How does a small protein recognize a surface that is both charged and greasy? That is the problem posed by this site on a methylated-DNA-[protein]-cysteine S-methyltransferase DNA binding domain-containing protein, where many lysines and arginines lie among nonpolar side chains. Charged groups give up their water only at a price, whereas nonpolar groups gain from being covered, and a binder has to accommodate both.

The target sequence is: MAKRRKSWREKLERKQEPKLVDDPKGRGKMLVPTPMLVNRLVHKIPQGKLVTVAQIREKLAEDFKADLTCPLTTGIFLRIVAEAAEEDLKDGRRNVAPYWRVVKSDGSLNEKFPGGVEAQAKHLEREGYTIIPAKGKKPPQVKDFEKYLLKL

The starting design, a minibinder of 73 residues, is: QNEYEILLEILRQLLDFSDDDEDDEESKVLRALYRKMKRKPRSPTEDLYRYFYYFLGDDDGNFDEFEELLKKQ

Structure prediction before any mutation:
Amino acid sequence: MAKRRKSWREKLERKQEPKLVDDPKGRGKMLVPTPMLVNRLVHKIPQGKLVTVAQIREKLAEDFKADLTCPLTTGIFLRIVAEAAEEDLKDGRRNVAPYWRVVKSDGSLNEKFPGGVEAQAKHLEREGYTIIPAKGKKPPQVKDFEKYLLKL
Amino acid sequence: QNEYEILLEILRQLLDFSDDDEDDEESKVLRALYRKMKRKPRSPTEDLYRYFYYFLGDDDGNFDEFEELLKKQ
């Protein structure tokens, strides 16, 4: 008998404390964040601005006096934020985490977000961004994305 | 040795968001990896260790290949 699957909101809001560990690559103290910490930063991105995953990681490291933030957990938790935001949109809620405004360091879209790169592109196009289509192995990218980067 | 314990802590942190009844493929893979690694003092496989360690250097937080690698374990 299959058990009920947790909603993305439940995964996002599960109680957990962030942890500081020694970075296995020797770069100093590494923060392992929580989904809620990532969610809080995503909510700060206003329309007309973008941030990169690296900027989120840098801000969290700064806030927690760490040398860096774990890239792997940040990426996985960012997906949790995005999936919960799409649940919120389906429910007609306001003040949804604008996860589509988070791009990779080269302005590329994230295929792990709900609906893949196509759904993220539609969110961004609705907000006036131009999306350079995928070409070969390169994913779609926001044209001139650097102009829109917010300083967190 | 210390790196192994750090990787276990990262996995433990990820697993705090899952329970045993989770259907999602990522949670199943992570849970399986955690159980394998929890059985120290057995040596972890060199390739799994090196790939996990390598993905901690991807500034964009990409985890697609990490998941695929874990499914093959």
């Amino acid at each position: 008998m299959a058990k009920r699957r947790k909603s993305w909101r439940e995964k996002l809001e599960r109680k957990q404390e962030p942890k500081l560990v020694d970075d296995p690559k020797g770069r100093g103290k590494m923060l392992v964040p929580t989904p809620m910490l990532v969610n809080r930063l995503v909510h700060k991105i206003p329309q007309g601005k973008l941030v990169t995953v690296a900027q989120i990681r840098e801000k969290l490291a700064e806030d927690f006096k760490a040398d860096l933030t774990c890239p792997l957990t940040t990426g996985i938790f960012l997906r949790i934020v995005a999936e919960a935001a799409e649940e919120d949109l389906k429910d007609g809620r306001r003040n949804v985490a604008p996860y589509w405004r988070v791009v990779k360091s080269d302005g590329s879209l994230n295929e792990k977000f709900p609906g893949g790169v196509e759904a993220q592109a539609k969110h961004l196009e609705r907000e006036g961004y131009t999306i350079i289509p995928a070409k070969g192995k390169k994913p779609p990218q926001v044209k001139d994305f650097e102009k829109y980067l917010l300083k967190l | 040795q210390n790196e192994y314990e750090i990787l276990l802590e990262i996995l433990r942190q990820l697993l705090d968001f899952s329970d045993d009844d989770e259907d999602d493929e990522e949670s199943k893979v992570l849970r399986a990896l955690y159980r394998k690694m929890k059985r120290k003092p057995r040596s972890p496989t060199e390739d799994l260790y090196r790939y996990f360690y390598y993905f901690l250097g991807d500034d964009d937080g990409n985890f697609d290949e990490f998941e695929e690698l874990l499914k093959k374990q």

Every structure and outcome here comes from computation, with a prediction of the interface taking the place of an experiment. Each round makes one edit to the reference, meaning the best design so far, and is judged against it. The first reference is the starting design, which cannot be placed on the target with confidence.

Round 1 makes L14S, in the binder's first helix, and the variant ranks lower. Neither version has a reliable placement, so there are no contacts to compare. Serine is smaller and more polar than leucine and less inclined to form a helix, any of which might matter.

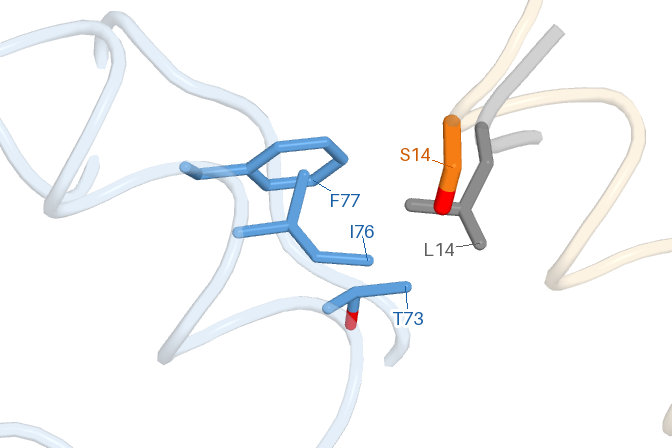
Binder edit L14S with target Thr73, Ile76 and Phe77; in the close-ups the old side chain is gray, the new one orange and the target's residues blue. Each close-up shows one of several predicted models, with close polar atoms joined by dashes; the text counts only contacts that most of the models share.

Round 2 tries D59N, in a binder loop, and the predicted effect is negative. Asparagine keeps roughly the shape of aspartate but drops its charge. Losing an acid could weaken attraction to a basic target, although with both placements uncertain this is only a guess.

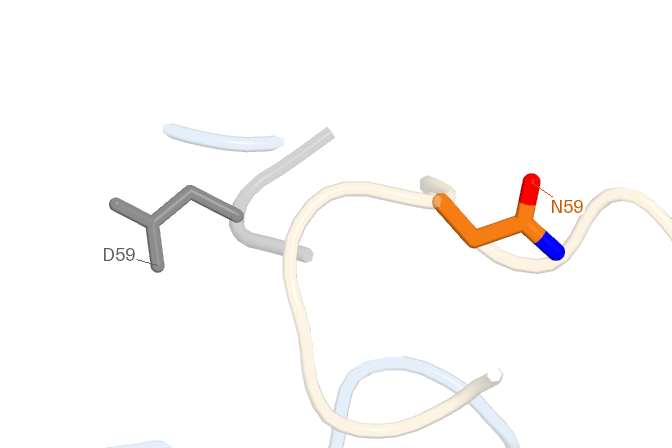
Binder edit D59N, with the old binder laid onto the new pose and no target residue near enough to draw.

In round 3, the loop edit F63L is expected to hurt. The side chain stays nonpolar but trades a flat aromatic ring for a smaller, branched group. The binder's position remains unresolved, so contacts cannot account for the result.

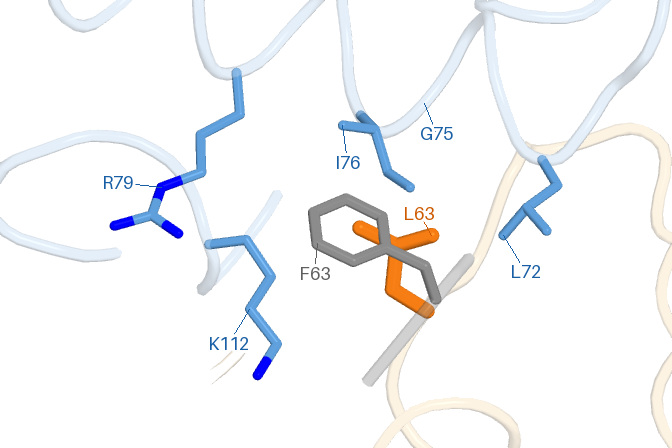
Binder edit F63L with target Leu72, Gly75, Ile76, Arg79 and Lys112.

Round 4 puts I10H into the first helix, and the design is predicted to bind worse. A polar imidazole replaces a hydrocarbon side chain. Without a dependable model of either complex, we cannot tell whether the cost falls on the interface or on the binder's own fold.

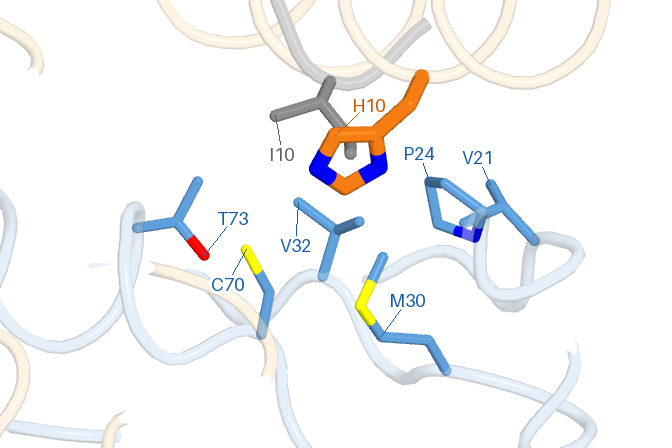
Binder edit I10H with target Val21, Pro24, Met30, Val32, Cys70 and Thr73.

Round 5 returns to position 63 with F63D, which ranks lower. Again there are no trustworthy contacts. Since nonpolar leucine and charged aspartate both fall short of phenylalanine, a reasonable inference is that the size or shape of the ring matters.

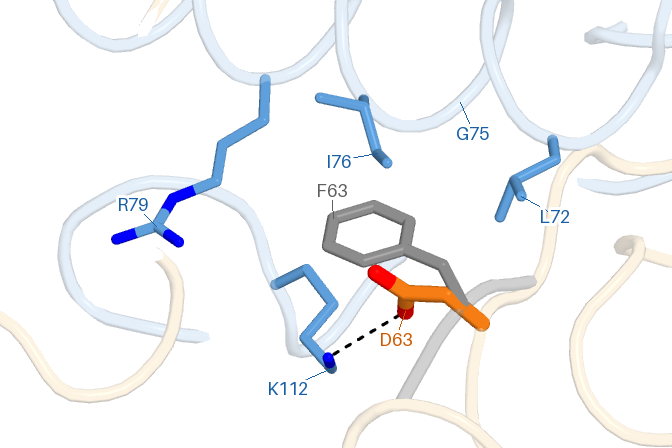
Binder edit F63D with target Leu72, Gly75, Ile76, Arg79 and Lys112.

Round 6 makes G57Y, in the third helix, and its predicted effect is negative. Glycine fits tight spaces and backbone angles that tyrosine cannot, which may be relevant, but neither design settles convincingly on the target. The starting design is still the reference.

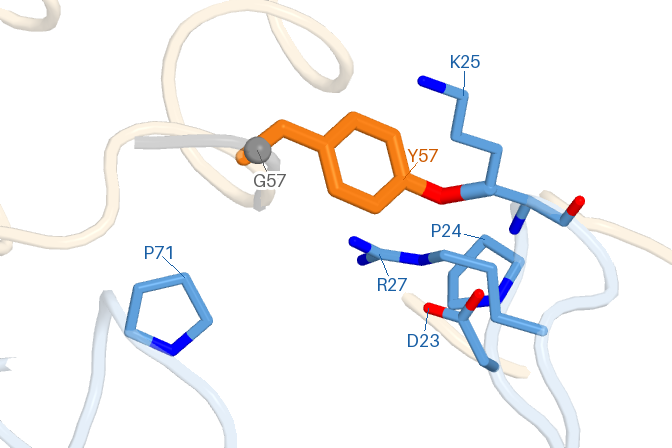
Binder edit G57Y with target Asp23, Pro24, Lys25, Arg27 and Pro71.

Round 7 makes E9I, in the first helix, and the design is predicted to bind far better. The binder now takes up a well-defined position, with its Ile9 resting against Lys19 and Val21 on a strand of the target.

A glutamate might seem the natural partner for a lysine. However, lysine carries its charge at the end of a hydrocarbon stem, and that stem, together with a neighbouring valine, makes a nonpolar surface. Isoleucine plausibly covers it without the cost of stripping water from a carboxylate. E9I is carried forward, and the new reference gives us contacts to reason from.

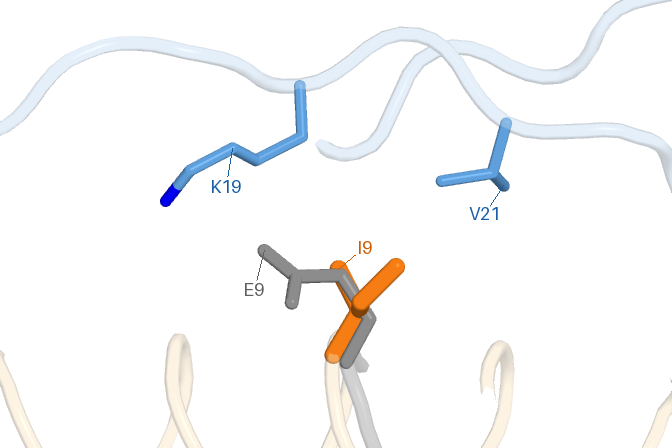
Binder edit E9I with target Lys19 and Val21.

In round 8, the loop edit D60E ranks far lower. In the reference, binder Asp60 lies against target Lys104 and Ser105, and it hydrogen-bonds to both the backbone and the side chain of that serine. With glutamate, the whole complex becomes uncertain. The charge is the same, so the likely culprit is geometry: an extra methylene would move the carboxylate away from where those bonds need it.

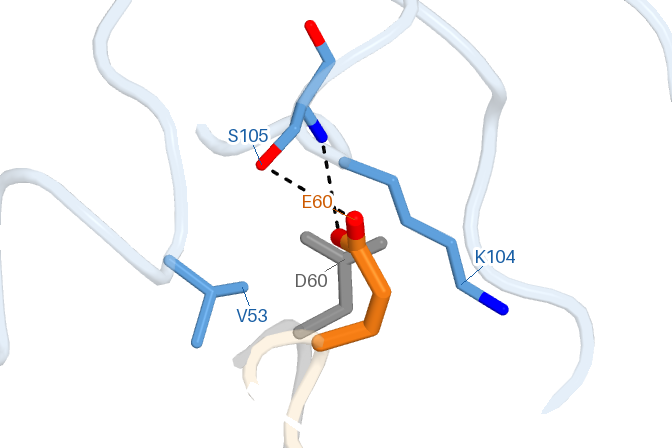
Binder edit D60E with target Val53, Lys104 and Ser105.

Round 9 tries L14D, which is expected to hurt a great deal. Binder Leu14 sits against Thr73, Ile76 and Phe77, a largely nonpolar helical face of the target, while the aspartate variant has no reliable placement. Burying a charge there would be expensive. Uncharged serine also ranks lower in round 1, so the broader inference is that this position needs nonpolar bulk.

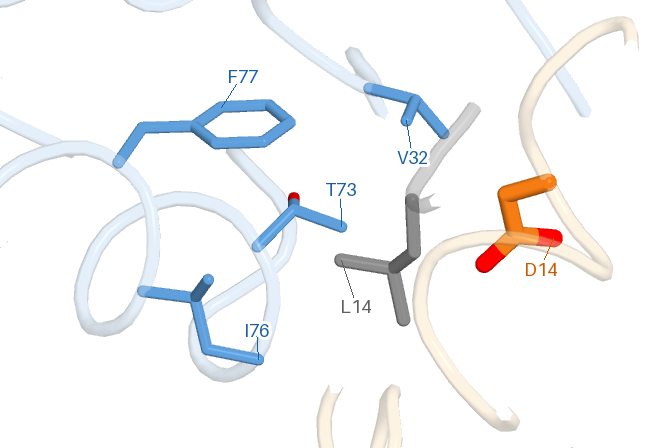
Binder edit L14D, with the variant laid onto the earlier design's pose, beside target Val32, Thr73, Ile76 and Phe77.

Round 10 brings D64H, in the fourth helix, and the predicted effect is strongly negative. Binder Asp64 has mixed surroundings: it forms a salt bridge with target Lys112 but also lies near the like charge of target Glu111. Histidine would remove the repulsion and the bridge together, and with it the binder loses its defined position. The attraction apparently matters more than the unfavorable neighbour.

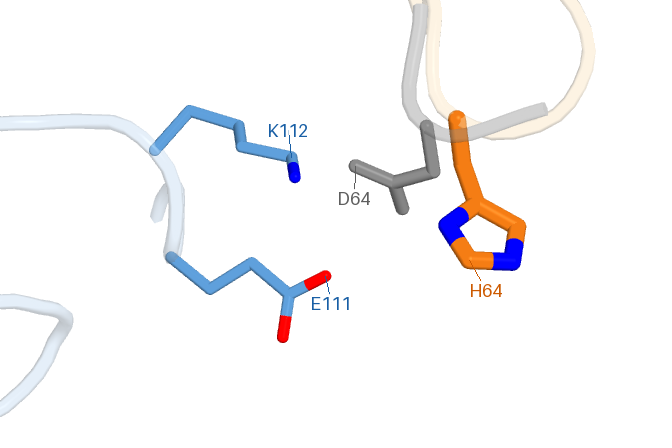
Binder edit D64H with target Glu111 and Lys112.

With F63G, in round 11, the design is predicted to bind far worse. The ring of binder Phe63 nestles against target Gly75, Ile76, Arg79 and Lys112. A glycine in a target helix leaves room for a large group, and the stems of arginine and lysine can flank a ring. The edit removes that ring and makes the binder's loop more flexible, either of which could explain why no clear binding mode remains.

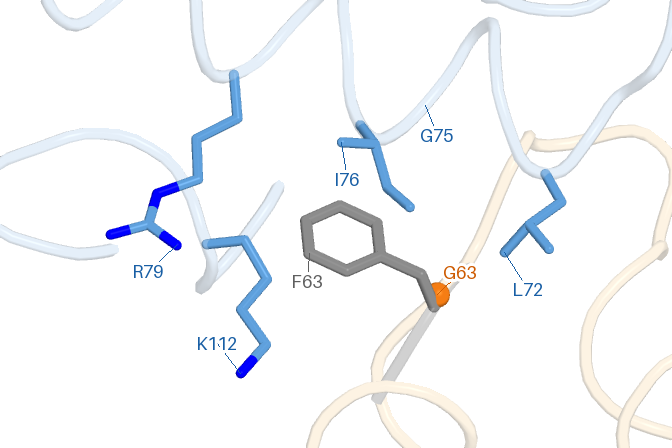
Binder edit F63G with target Leu72, Gly75, Ile76, Arg79 and Lys112.

Round 12 repeats F63L, now in the presence of Ile9, and it ranks far lower. Leucine might in principle reach the same target residues as phenylalanine, yet this variant cannot be positioned with confidence. Taken with the aspartate and glycine results, this suggests that being nonpolar is not enough and that the spot favors a broad, flat ring.

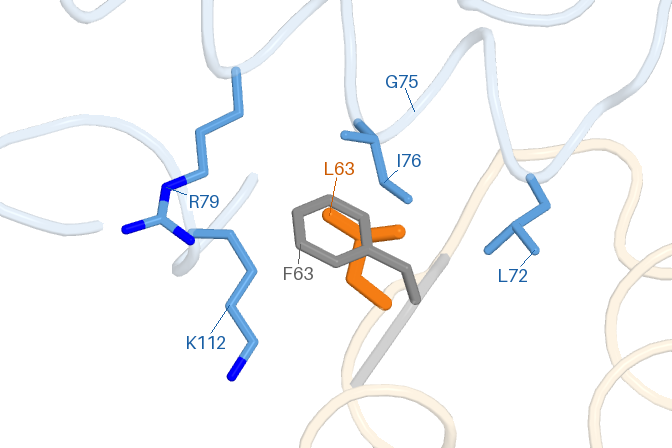
Binder edit F63L with target Leu72, Gly75, Ile76, Arg79 and Lys112.

Round 13 makes F17A, in the first helix, and the edit is expected to help. Binder Phe17 touches target Arg14, Gln16, Thr34, Pro35 and Phe77. Alanine keeps only the nonpolar partners, Pro35 and Phe77, and elsewhere binder Glu3 draws back from target Pro24.

Why should less contact be favorable? The contacts alone do not say. One possibility is that the ring crowds its polar neighbours, while a methyl group fits comfortably and also suits the helix. F17A joins E9I in the reference.

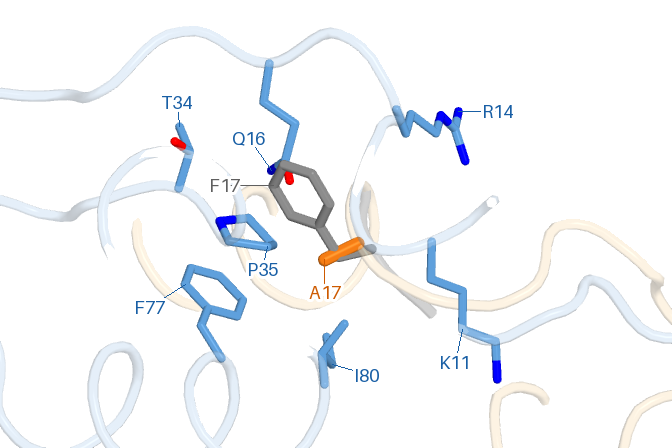
Binder edit F17A with target residues including Arg14, Gln16, Thr34, Pro35 and Phe77.

In round 14, E3R, near the start of the first helix, leaves the ranking about unchanged. Binder Glu3 only grazes target Pro24, whereas arginine donates a hydrogen bond to its backbone. Meanwhile, binder Phe52 loses contact with target Leu72, and binder Tyr53 with target Pro24. The gain and the losses may cancel, or this position may simply contribute little. The edit is not kept.

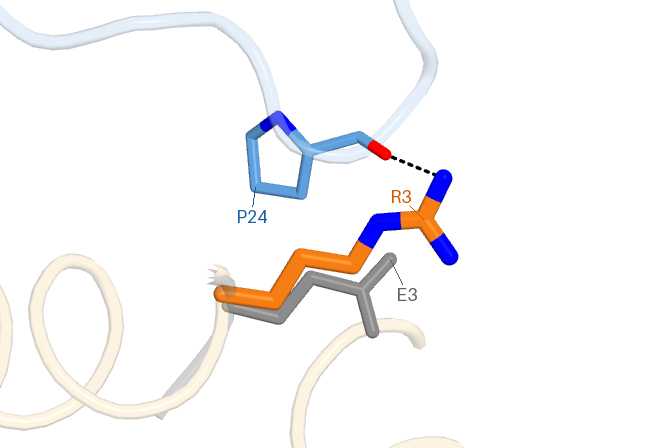
Binder edit E3R with target Pro24.

Round 15 tries the loop edit D19E, and the predicted effect is neutral. Binder Asp19 lies against target Lys11, while the longer glutamate makes a salt bridge with target Arg14. Binder Asp21 now pairs with Lys11, and binder Glu3 returns to target Pro24. These additions bring no clear benefit, perhaps because ion pairs on a flexible loop compete with water. Compare round 8, where the same substitution carries a large predicted cost. The reference keeps Asp19.

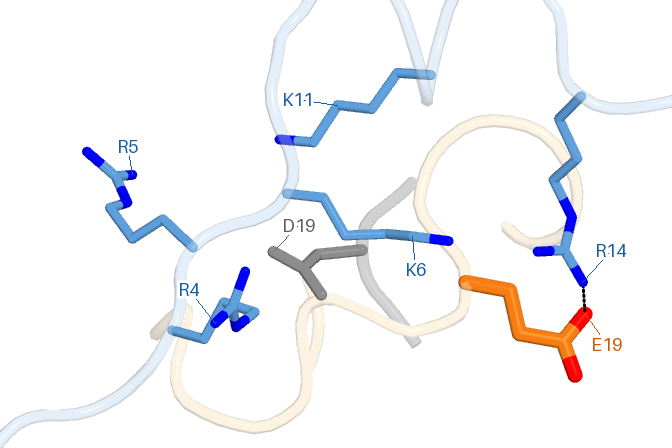
Binder edit D19E with target Arg4, Arg5, Lys6, Lys11 and Arg14.

Round 16 puts F55A into the third helix, and the variant ranks higher. Both phenylalanine and alanine touch target Leu72, so the differences in contact lie elsewhere. Binder Glu3 settles against target Pro24, binder Gln13 meets target Lys19, and binder Tyr53 leaves Pro24 and gains a hydrogen bond to target Lys25. Changes this widespread suggest that removing the ring lets the binder seat itself a little differently. F55A is carried forward.

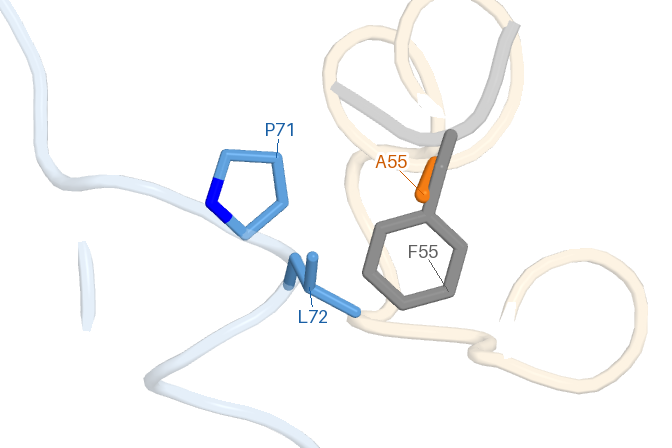
Binder edit F55A with target Pro71 and Leu72.

With Y53L, in the same helix, the design of round 17 is predicted to bind about as well as the reference. Binder Tyr53 rests against target Lys25 and hydrogen-bonds to it, whereas leucine merely brushes Pro24 and Lys25. That hydrogen bond therefore seems dispensable, and it is unlikely by itself to explain the gain in round 16. Tyr53 stays.

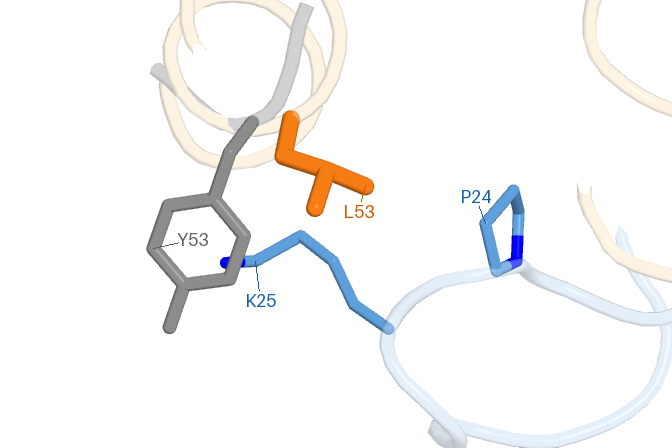
Binder edit Y53L with target Pro24 and Lys25.

Round 18 makes I9P, and the predicted effect is strongly negative. Proline keeps the contact that Ile9 has with target Val21 but loses Lys19. Binder Glu3 and Ile6 also come away from target Pro24 and Val21, respectively, and binder Asp20 loses its salt bridge to target Arg14. New contacts, between binder Ile10 and target Met30 and between binder Glu22 and target Lys11, do not compensate. Proline lacks the backbone NH that a helix relies on, so it probably distorts the first helix. The edit is dropped.

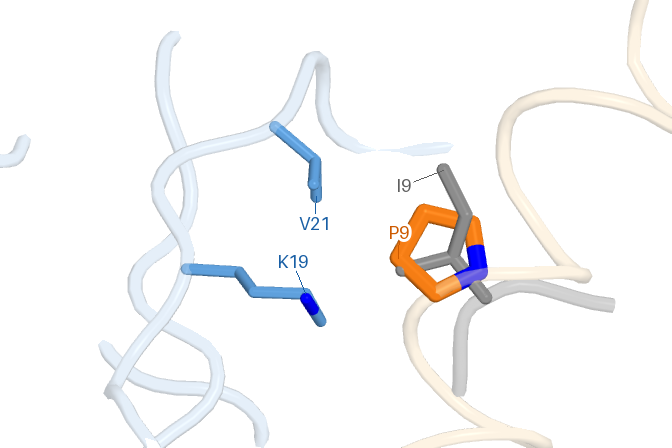
Binder edit I9P with target Lys19 and Val21.

The best design overall carries E9I, F17A and F55A. It ranks far higher than the start, and its interface is predicted with confidence.

Its sequence is: QNEYEILLIILRQLLDASDDDEDDEESKVLRALYRKMKRKPRSPTEDLYRYFYYALGDDDGNFDEFEELLKKQ

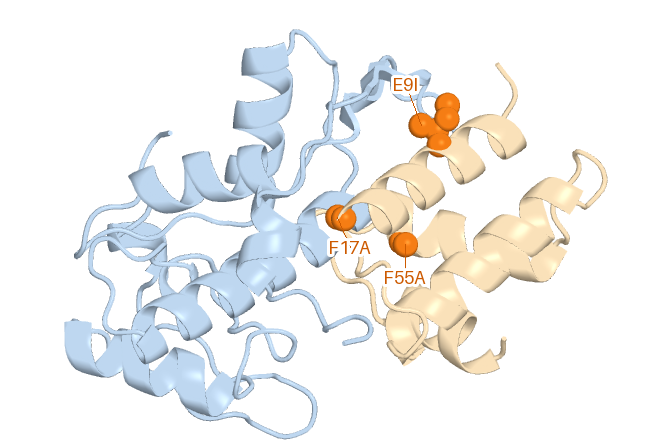
The whole final complex, with the target pale blue, the binder pale orange and the side chains that differ from the start as orange spheres.

What does this target want from a binder? The predictions favor an unbroken first helix with a nonpolar face: isoleucine at position 9 against target Lys19 and Val21, and leucine at 14 against target Thr73, Ile76 and Phe77. They also favor an aromatic ring at binder position 63, beside target Gly75 and Ile76. Around these nonpolar contacts they favor well-placed acids, with a short aspartate at 60 to hydrogen-bond to target Ser105 and another at 64 to pair with target Lys112.

The modelled interface also includes hydrogen bonds from binder Gln13 to the target backbone, packing of binder Phe66 against target Leu72 and Ile76, and salt bridges from binder Asp20, Asp24, Asp59 and Glu67, although no round tests these in a confidently placed design.

At binder positions 17 and 55 the predictions prefer alanine to phenylalanine, while positions 3, 19 and 53 each tolerate the one substitution tried. On this computed evidence, avoid glutamate or proline at 9, a small polar or acidic residue at 14, a longer acid at 60, and the loss of either the ring at 63 or the charge at 64.